Researcher: A loop tyrosine stands out among the many acidic side chains at this site on a STAS domain-containing protein from Pseudoalteromonas. The binder is a nanobody.

The target sequence is: MSECFKFPAELTIYEVQDVHTELIAFLAGKTEVALDLSLVEELDSAGIQLAIWLVNYCRNTGVQIGTLALSDLLTARLSLLNVALTDPTTSEP

The starting binder is: EVQLVESGGGVVQPGRSLRLSCAASGFLLYWARMHWVRQAPGKGLEWIGNIQRKGKTNYNPSLKSLVTISRDDSTNTLYLQMNSLRAEDTAIYYCARARRRGGYDIIAYWGKGTLVTVSS

This is the structural model for those sequences.
């Protein structure tokens, strides 16, 4: 079972610095992780940028996201983000 | 959905200790800024203390030697330990979750409260 990072209910400008710091420590030395965002109920543009950073960081460092749990809020918001991140001209290997 | 449920209140004799619990659901206490507040009969709200995201605690100076706030992240439960209880500690005790706004904590969610009566 992969280690799991659990996110705060608010993922906004007031949280992203602390979450980023803890994510770097959590990801260090790992090859596969689980990410639990199922309790996230508030998201702003800073939180979205953190999510984009995280996906790129994992890609660039070789950390596989084995399990990803999303809240309903994030599912709706990340459908738009996923389109941007999975655009064939920018996201495909 | 955010819920906060206090428990552990009741009638207690002066000089005794009491531990209150606050069961949290819908969010992780690990990331939260949590407060304990009490209201004595006919009085305003009195801040007891808080616990910050990384576990740092701050207390009302008049209560600092008498109270301890802790949490158990594995059970998502906040605690208030009160020692050397006095009649003036009779109050409804609330746990509360704050949001940070402009450098201040603003209380966003309140528990239902638990009554502590200190009586001989």
């Amino acid at each position: 079972m992969s280690e799991c990072f659990k996110f705060p209910a608010e993922l906004t400008i007031y949280e992203v610095q602390d979450v980023h710091t803890e994510l770097i420590a959590f990801l260090a030395g790992k090859t596969e992780v689980a990410l639990d965002l199922s309790l996230v109920e508030e998201l702003d543009s800073a939180g979205i940028q953190l999510a984009i950073w995280l996906v790129n960081y994992c890609r660039n460092t070789g950390v596989q996201i084995g399990t990803l749990a999303l809240s309903d809020l994030l599912t709706a918001r990340l459908s738009l983000l996923n389109v941007a991140l999975t655009d064939p001209t920018t996201s495909e290997p | 959905e955010v819920q906060l449920v206090e428990s552990g209140g009741g009638v207690v004799q002066p000089g005794r200790s009491l531990r209150l619990s606050c069961a949290a659901s819908g969010f992780l206490l690990y990331w939260a800024r949590m407060h304990w507040v009490r209201q004595a009969p006919g009085k305003g709200l009195e801040w007891i203390g808080n616990i910050q995201r990384k576990g740092k605690t701050n207390y009302n100076p008049s209560l600092k030697s008498l109270v301890t706030i802790s949490r158990d992240d594995s059970t998502n439960t906040l605690y208030l330990q009160m020692n050397s209880l006095r009649a003036e500690d009779t109050a409804i005790y609330y746990c509360a979750r704050a949001r940070r706004r402009g450098g201040y904590d603003i209380i966003a969610y309140w528990g239902k409260g638990t009554l502590v009566t200190v009586s001989s």

How do they meet?

Modeller: All structures and binding effects here come from computation, not from experiment. Numbering runs sequentially along each chain, without an antibody scheme.

In the binder's CDR1, L28 rests against target K6 and L39, and Y30 hydrogen-bonds to target E22. Binder W31 lies against target F5, F7, P8, V19 and E22 and hydrogen-bonds to the K6 backbone. In CDR2, R53 forms a salt bridge with target D18, touches E15 and hydrogen-bonds to the backbone of Y14, that loop tyrosine. In CDR3, R97 pairs with target E10, R99 pairs with target E10 and E42, and R100 leans on target Y14.

Researcher: What does R53N+R97I do to the binder?

Modeller: It is expected to reduce affinity. Neither asparagine nor isoleucine supplies the positive charge that pairs with target D18 and E10, which may be the cause. The design cannot be placed reliably, so its contacts are unknown.

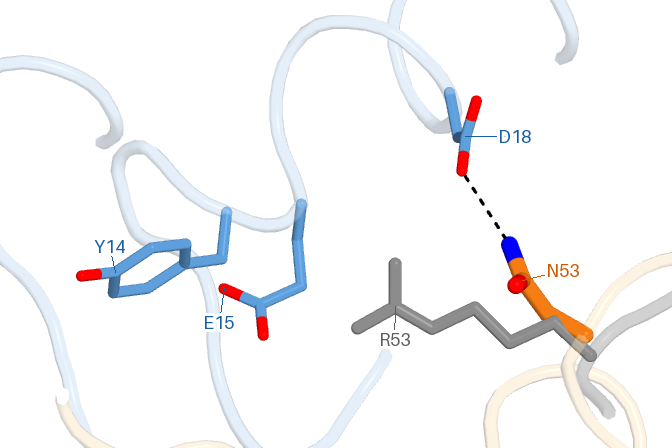
R53N near target Y14, E15 and D18, with the old side chain gray, the new one orange and target residues blue. Here and below, any dashes link polar atoms that lie close in one sampled model; the text counts only contacts that most of the models share.

Researcher: What about R100H+G103P?

Modeller: Predicted binding is improved, and this becomes the parent sequence, the base for further replacements. Histidine lies against target Y14 as arginine does, and position 103 has no stable target contact either way. The contacts leave the gain unexplained, though proline might stiffen CDR3.

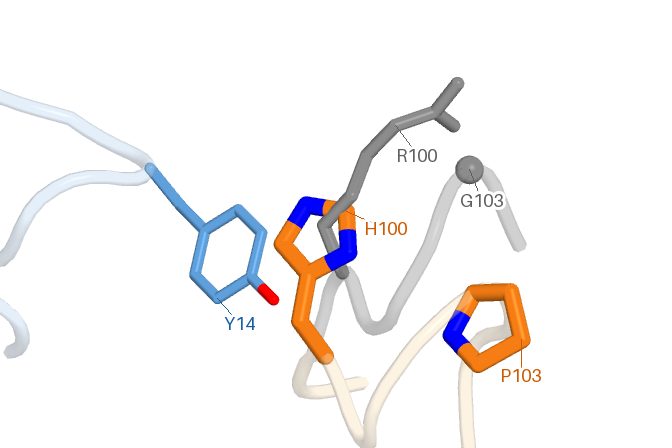
R100H+G103P with target Y14.

Researcher: And R53A+G102D?

Modeller: The calculation disfavors it. Alanine gives up the hydrogen bond to target Y14 and this parent's salt bridges to E15 and D18. Binder D102 moves against target Y14, and H100 gains a hydrogen bond to target E15, but these apparently do not compensate for a more negative binder facing an acidic site.

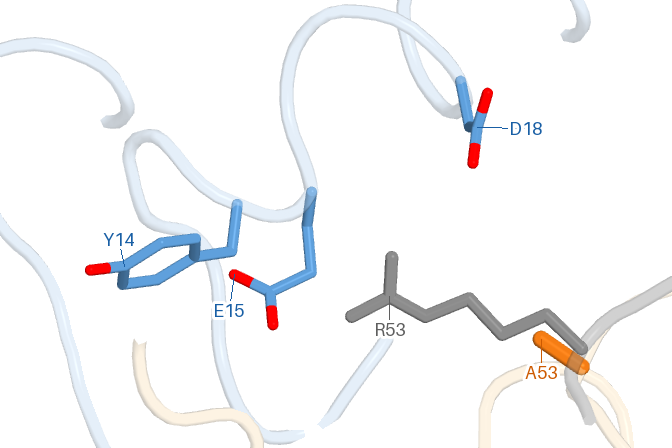
R53A with target Y14, E15 and D18.

Researcher: How does R97K+A98S fare?

Modeller: It is predicted to bind more tightly, and both replacements enter the parent sequence. Lysine keeps the salt bridge to target E10, while position 98 makes no lasting target contact before or after. Lysine may fit better or serine may influence the loop, but the contacts do not say.

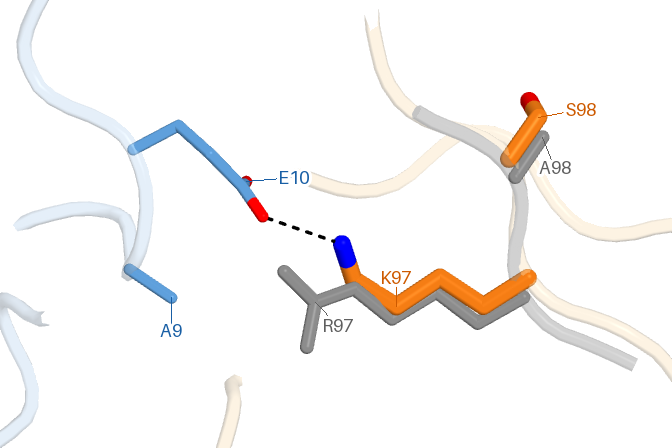
R97K+A98S with target A9 and E10.

Researcher: What happens with F27N+R99Y?

Modeller: Predicted binding is greatly reduced. Tyrosine rests on target E10 but loses arginine's salt bridge to E42, a plausible cost. Binder F27 only grazes target A9 and L39, and asparagine still brushes L39, though removing the ring could also unsettle CDR1.

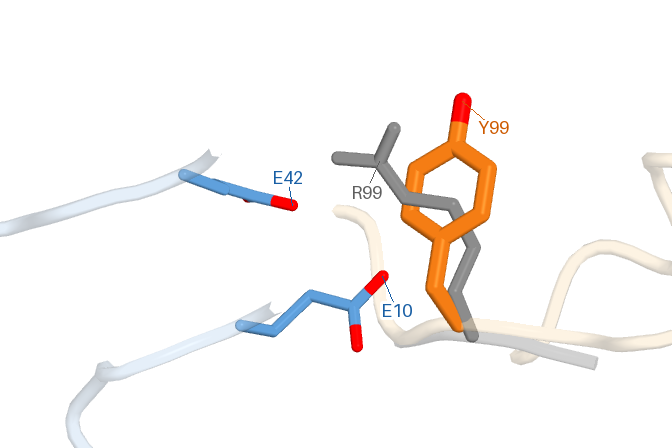
R99Y with target E10 and E42.

Researcher: And W31L+R53N?

Modeller: This is predicted to be very harmful, and no dependable binding arrangement emerges. Leucine lacks tryptophan's broad ring for the hydrophobic patch around target P8, and its NH for the K6 backbone. Asparagine also lacks the charge with which R53 now engages target D18 and E22, so either replacement could contribute.

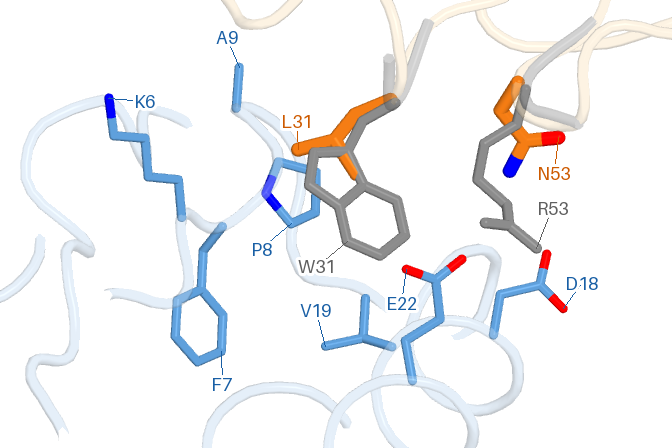
W31L+R53N laid onto the earlier design's pose, with target K6, F7, P8, A9, D18, V19 and E22.

Researcher: What about K97R+H100R?

Modeller: Restoring these arginines is expected to reduce affinity. Yet R97 pairs with target E41 as well as E10, binder R99 regains target E10, and R100 keeps the contact with target Y14. The contacts do not explain the loss, and extra salt bridges need not mean a better design.

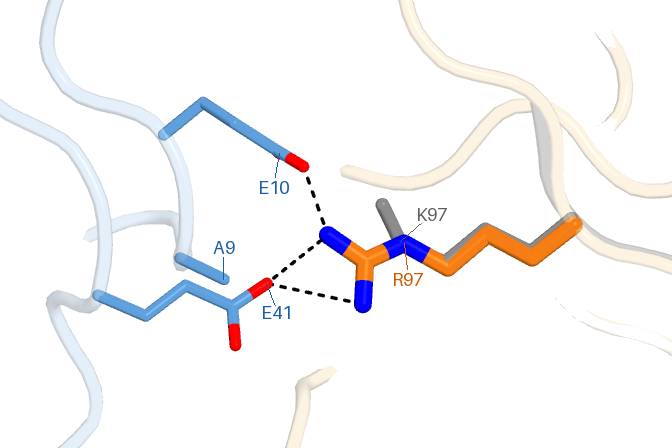
K97R with target A9, E10 and E41.

Researcher: How about Y30S+Y109G?

Modeller: It is strongly disfavored by the calculation, with no trustworthy placement. In the parent sequence, Y30 lies against target E22 and hydrogen-bonds to it, while Y109 only skims target E41. Serine is probably too short to stand in for Y30, though glycine may also loosen CDR3.

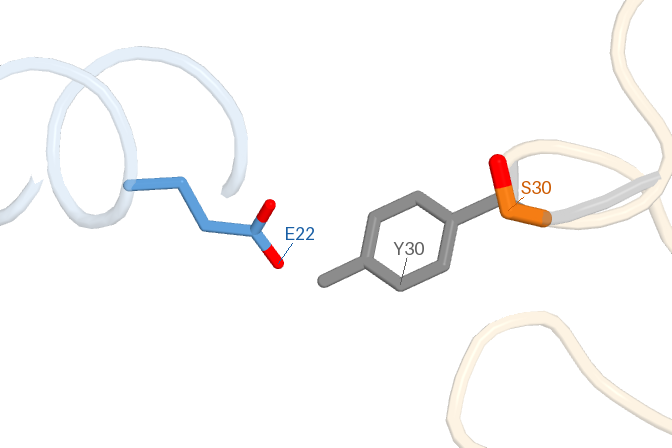
Y30S with target E22.

Researcher: What does G26M+W31K do?

Modeller: The design is predicted to bind far more weakly, and its position on the target is uncertain. Binder G26 has only a glancing contact with target L39, so losing W31 is the likelier cause. Even at an acidic site, lysine seems a poor cover for target F5, F7, P8 and V19.

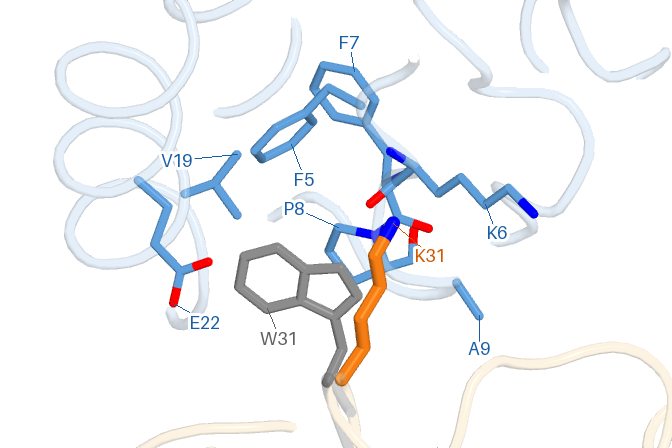
W31K laid onto the earlier design's pose, with target F5, K6, F7, P8, A9, V19 and E22.

Researcher: And R53Y+R99K?

Modeller: The pair is expected to enhance affinity and joins the parent sequence. Tyrosine gives up arginine's salt bridges to target D18 and E22, but lies against both and hydrogen-bonds to E22. Lysine keeps the bridge to target E42 and adds contact with E10. A ring with a hydroxyl can apparently replace charge at binder position 53, though neither replacement alone can be credited.

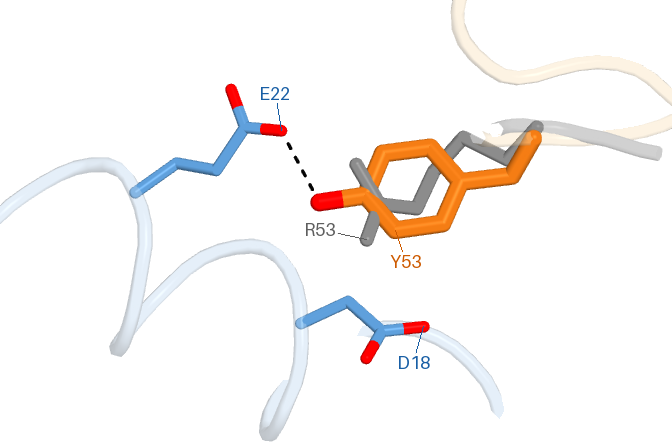
R53Y with target D18 and E22.

Researcher: What about W31Y+K54H?

Modeller: Predicted binding is sharply reduced, with no reliable complex. Tyrosine is aromatic, but may be unable to span target F5, P8, D18, V19 and E22 while reaching the K6 backbone as tryptophan does. Binder K54 only grazes target E22, although its charge could matter too.

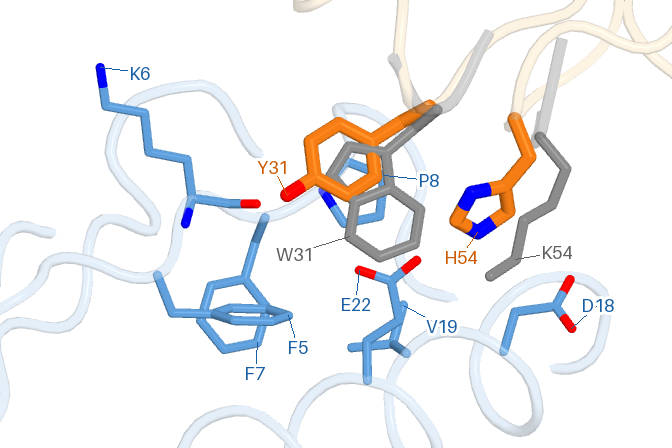
W31Y+K54H laid onto the earlier design's pose, with target F5, K6, F7, P8, D18, V19 and E22.

Researcher: How does G102S+P103W fare?

Modeller: The calculation strongly disfavors it. The parent's G102 backbone hydrogen-bonds to target Y14, whereas serine merely rests against it. Tryptophan loses proline's light touch on that tyrosine, and binder K99 no longer lies against target E10. This suggests a change in loop shape.

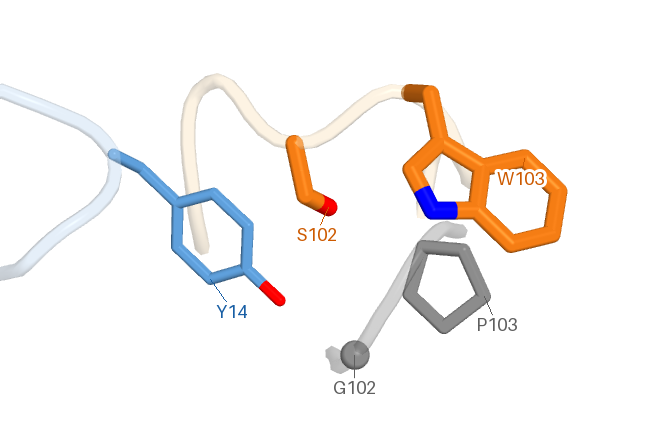
G102S+P103W with target Y14, the old binder laid onto the new pose.

Researcher: And K99G+G102E?

Modeller: This is expected to reduce affinity greatly. Glycine loses the salt bridge to target E42 and scarcely reaches E10, while glutamate loses the backbone hydrogen bond to target Y14. Binder R101 gains a bridge to target D18, seemingly too little to offset those losses and the added negative charge.

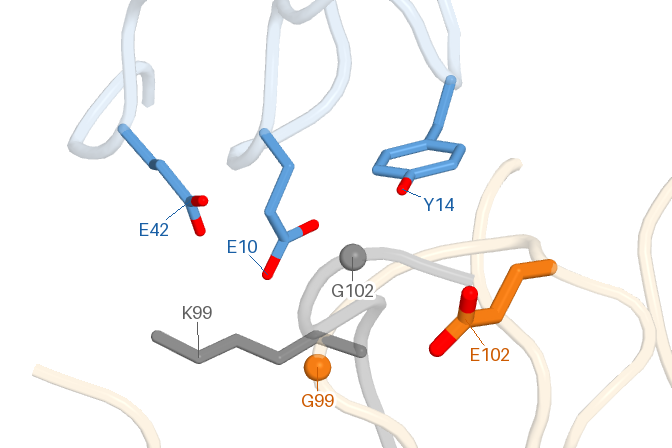
K99G+G102E with target E10, Y14 and E42.

Researcher: What happens with Y53N+H100F?

Modeller: It is predicted to bind more weakly. Asparagine hydrogen-bonds to target D18, binder K54 gains a salt bridge to target E22, and phenylalanine keeps the contact with target Y14. Losing the tyrosine's fit across target D18 and E22 may outweigh the gains, or histidine's polar ring may matter.

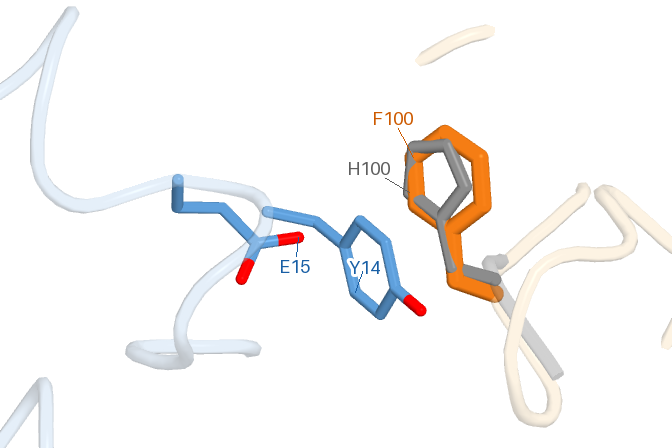
H100F with target Y14 and E15.

Researcher: How about G102I+P103I?

Modeller: The pair is predicted to be very harmful. Binder I102 keeps the backbone hydrogen bond to target Y14 and adds packing there, while I103 loses only a faint contact. The contacts do not account for this, but two branched side chains may strain a turn suited to glycine and proline.

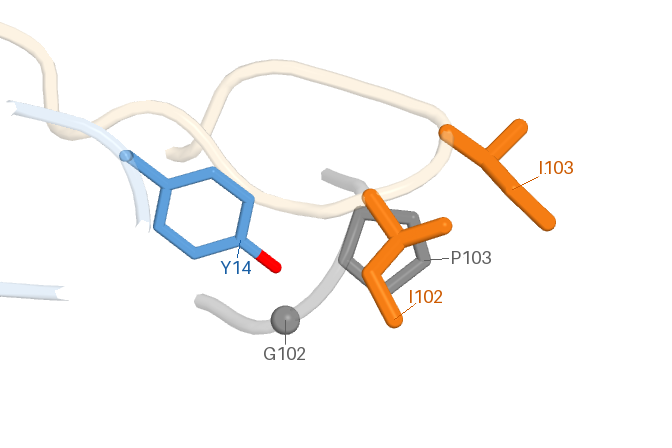
G102I+P103I with target Y14, the old binder laid onto the new pose.

Researcher: And Y53M+P103W?

Modeller: Predicted binding is much reduced. Methionine still covers target D18 and E22 but loses the hydrogen bond to E22, which binder K54 now pairs with. Tryptophan finds no stable target contact. The missing hydroxyl, the missing proline or both could be responsible.

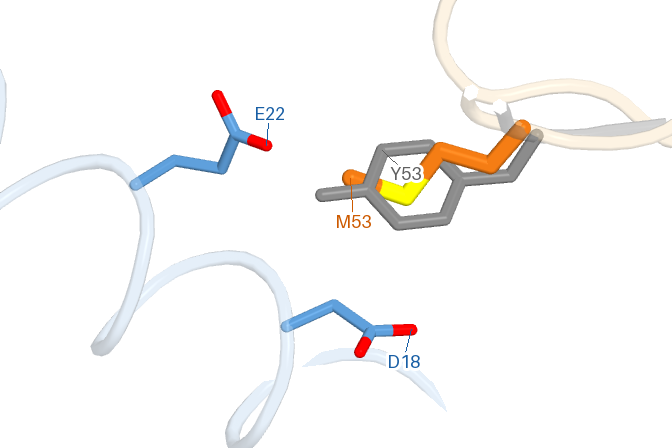
Y53M with target D18 and E22.

Researcher: What does Y53R+H100R do?

Modeller: It is disfavored by the calculation. Binder R53 forms a salt bridge with target D18 but lacks tyrosine's contacts with E22, and R100 still meets target Y14. Close fit may count for more here than added positive charge.

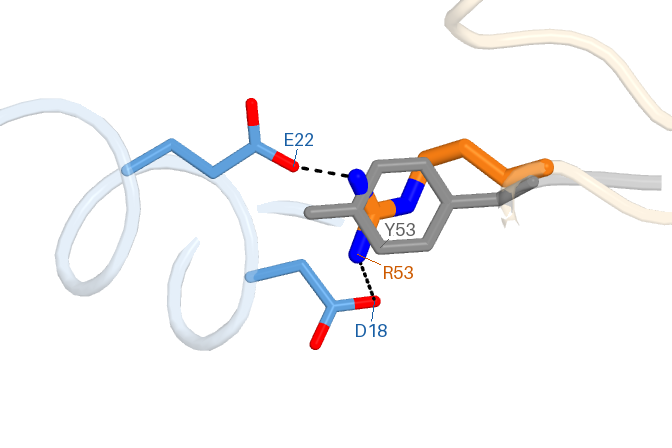
Y53R with target D18 and E22.

Researcher: What about H100W+P103E?

Modeller: It is expected to reduce affinity. Tryptophan only brushes target Y14, and glutamate makes no lasting target contact. Binder R101 moves against that tyrosine, but G102 loses its hydrogen bond to it, suggesting that the loop sits less well.

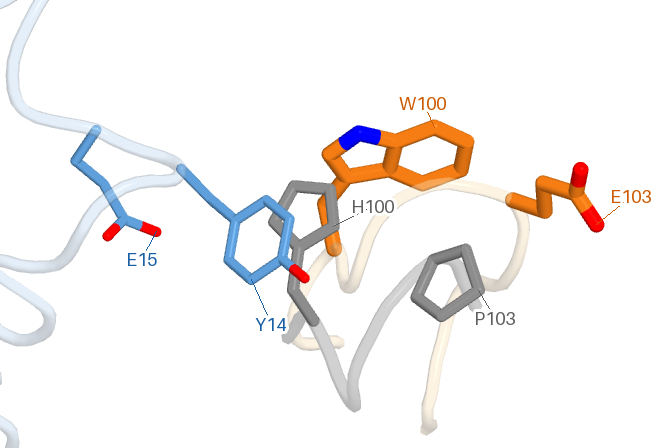
H100W+P103E with target Y14 and E15.

Researcher: And H100R+D105Y?

Modeller: This is predicted to be harmful. Arginine touches target Y14 as histidine does, and neither residue at binder position 105 holds a target contact, so the contacts offer no explanation. The result fits a preference for H100, though no design isolates it.

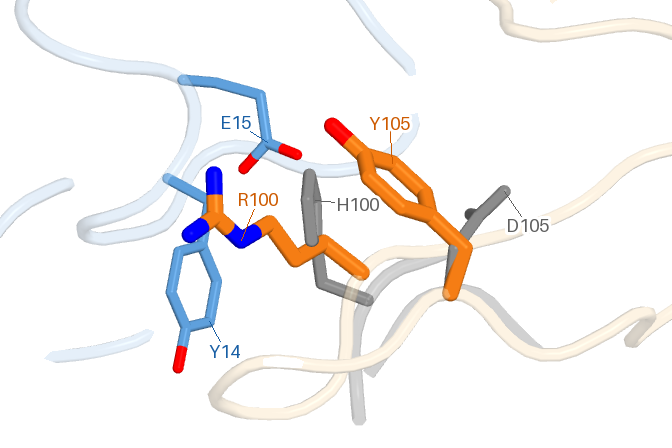
H100R+D105Y with target Y14 and E15.

Researcher: Which design comes out best overall?

Modeller: The one carrying R53Y+R97K+A98S+R99K+R100H+G103P. It is predicted to bind far more tightly than the starting binder, and its interface is modelled with confidence.

Its sequence is: EVQLVESGGGVVQPGRSLRLSCAASGFLLYWARMHWVRQAPGKGLEWIGNIQYKGKTNYNPSLKSLVTISRDDSTNTLYLQMNSLRAEDTAIYYCAKSKHRGPYDIIAYWGKGTLVTVSS

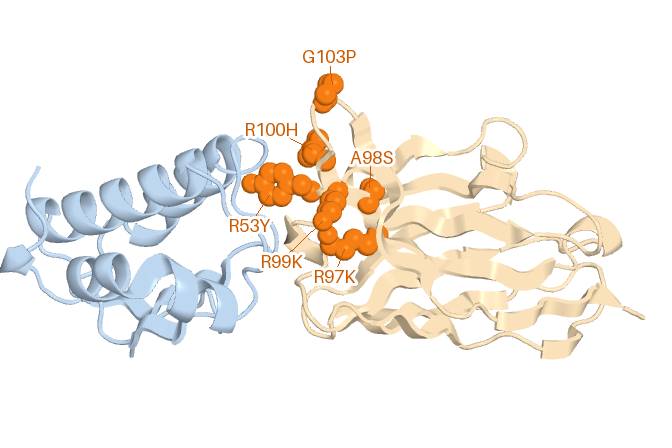
The whole final complex, with the target pale blue, the binder pale orange and side chains that differ from the start as orange spheres.

Researcher: What does this target want from a binder?

Modeller: Because the replacements come in pairs, each preference is an inference. In CDR1, the predictions favor tryptophan at 31, covering the hydrophobic patch of target F5, P8 and V19 and hydrogen-bonding to the K6 backbone. Nearby, binder L28 lies against target K6 and L39, though it is never varied. Tyrosines are favored at binder positions 30 and 53, where each offers packing and a hydrogen bond to target E22.

In CDR3, the predictions favor lysines at 97 and 99, opposite target E10 and E42. Around target Y14, they favor histidine at 100 for packing, glycine at 102 with its backbone hydrogen bond, and proline at 103, probably for loop shape. They disfavor designs that replace W31, shrink either tyrosine, remove the charge at 97 or 99, or put bulky or acidic side chains at 102 and 103. Acidic as the site is, they do not reward simply adding arginines.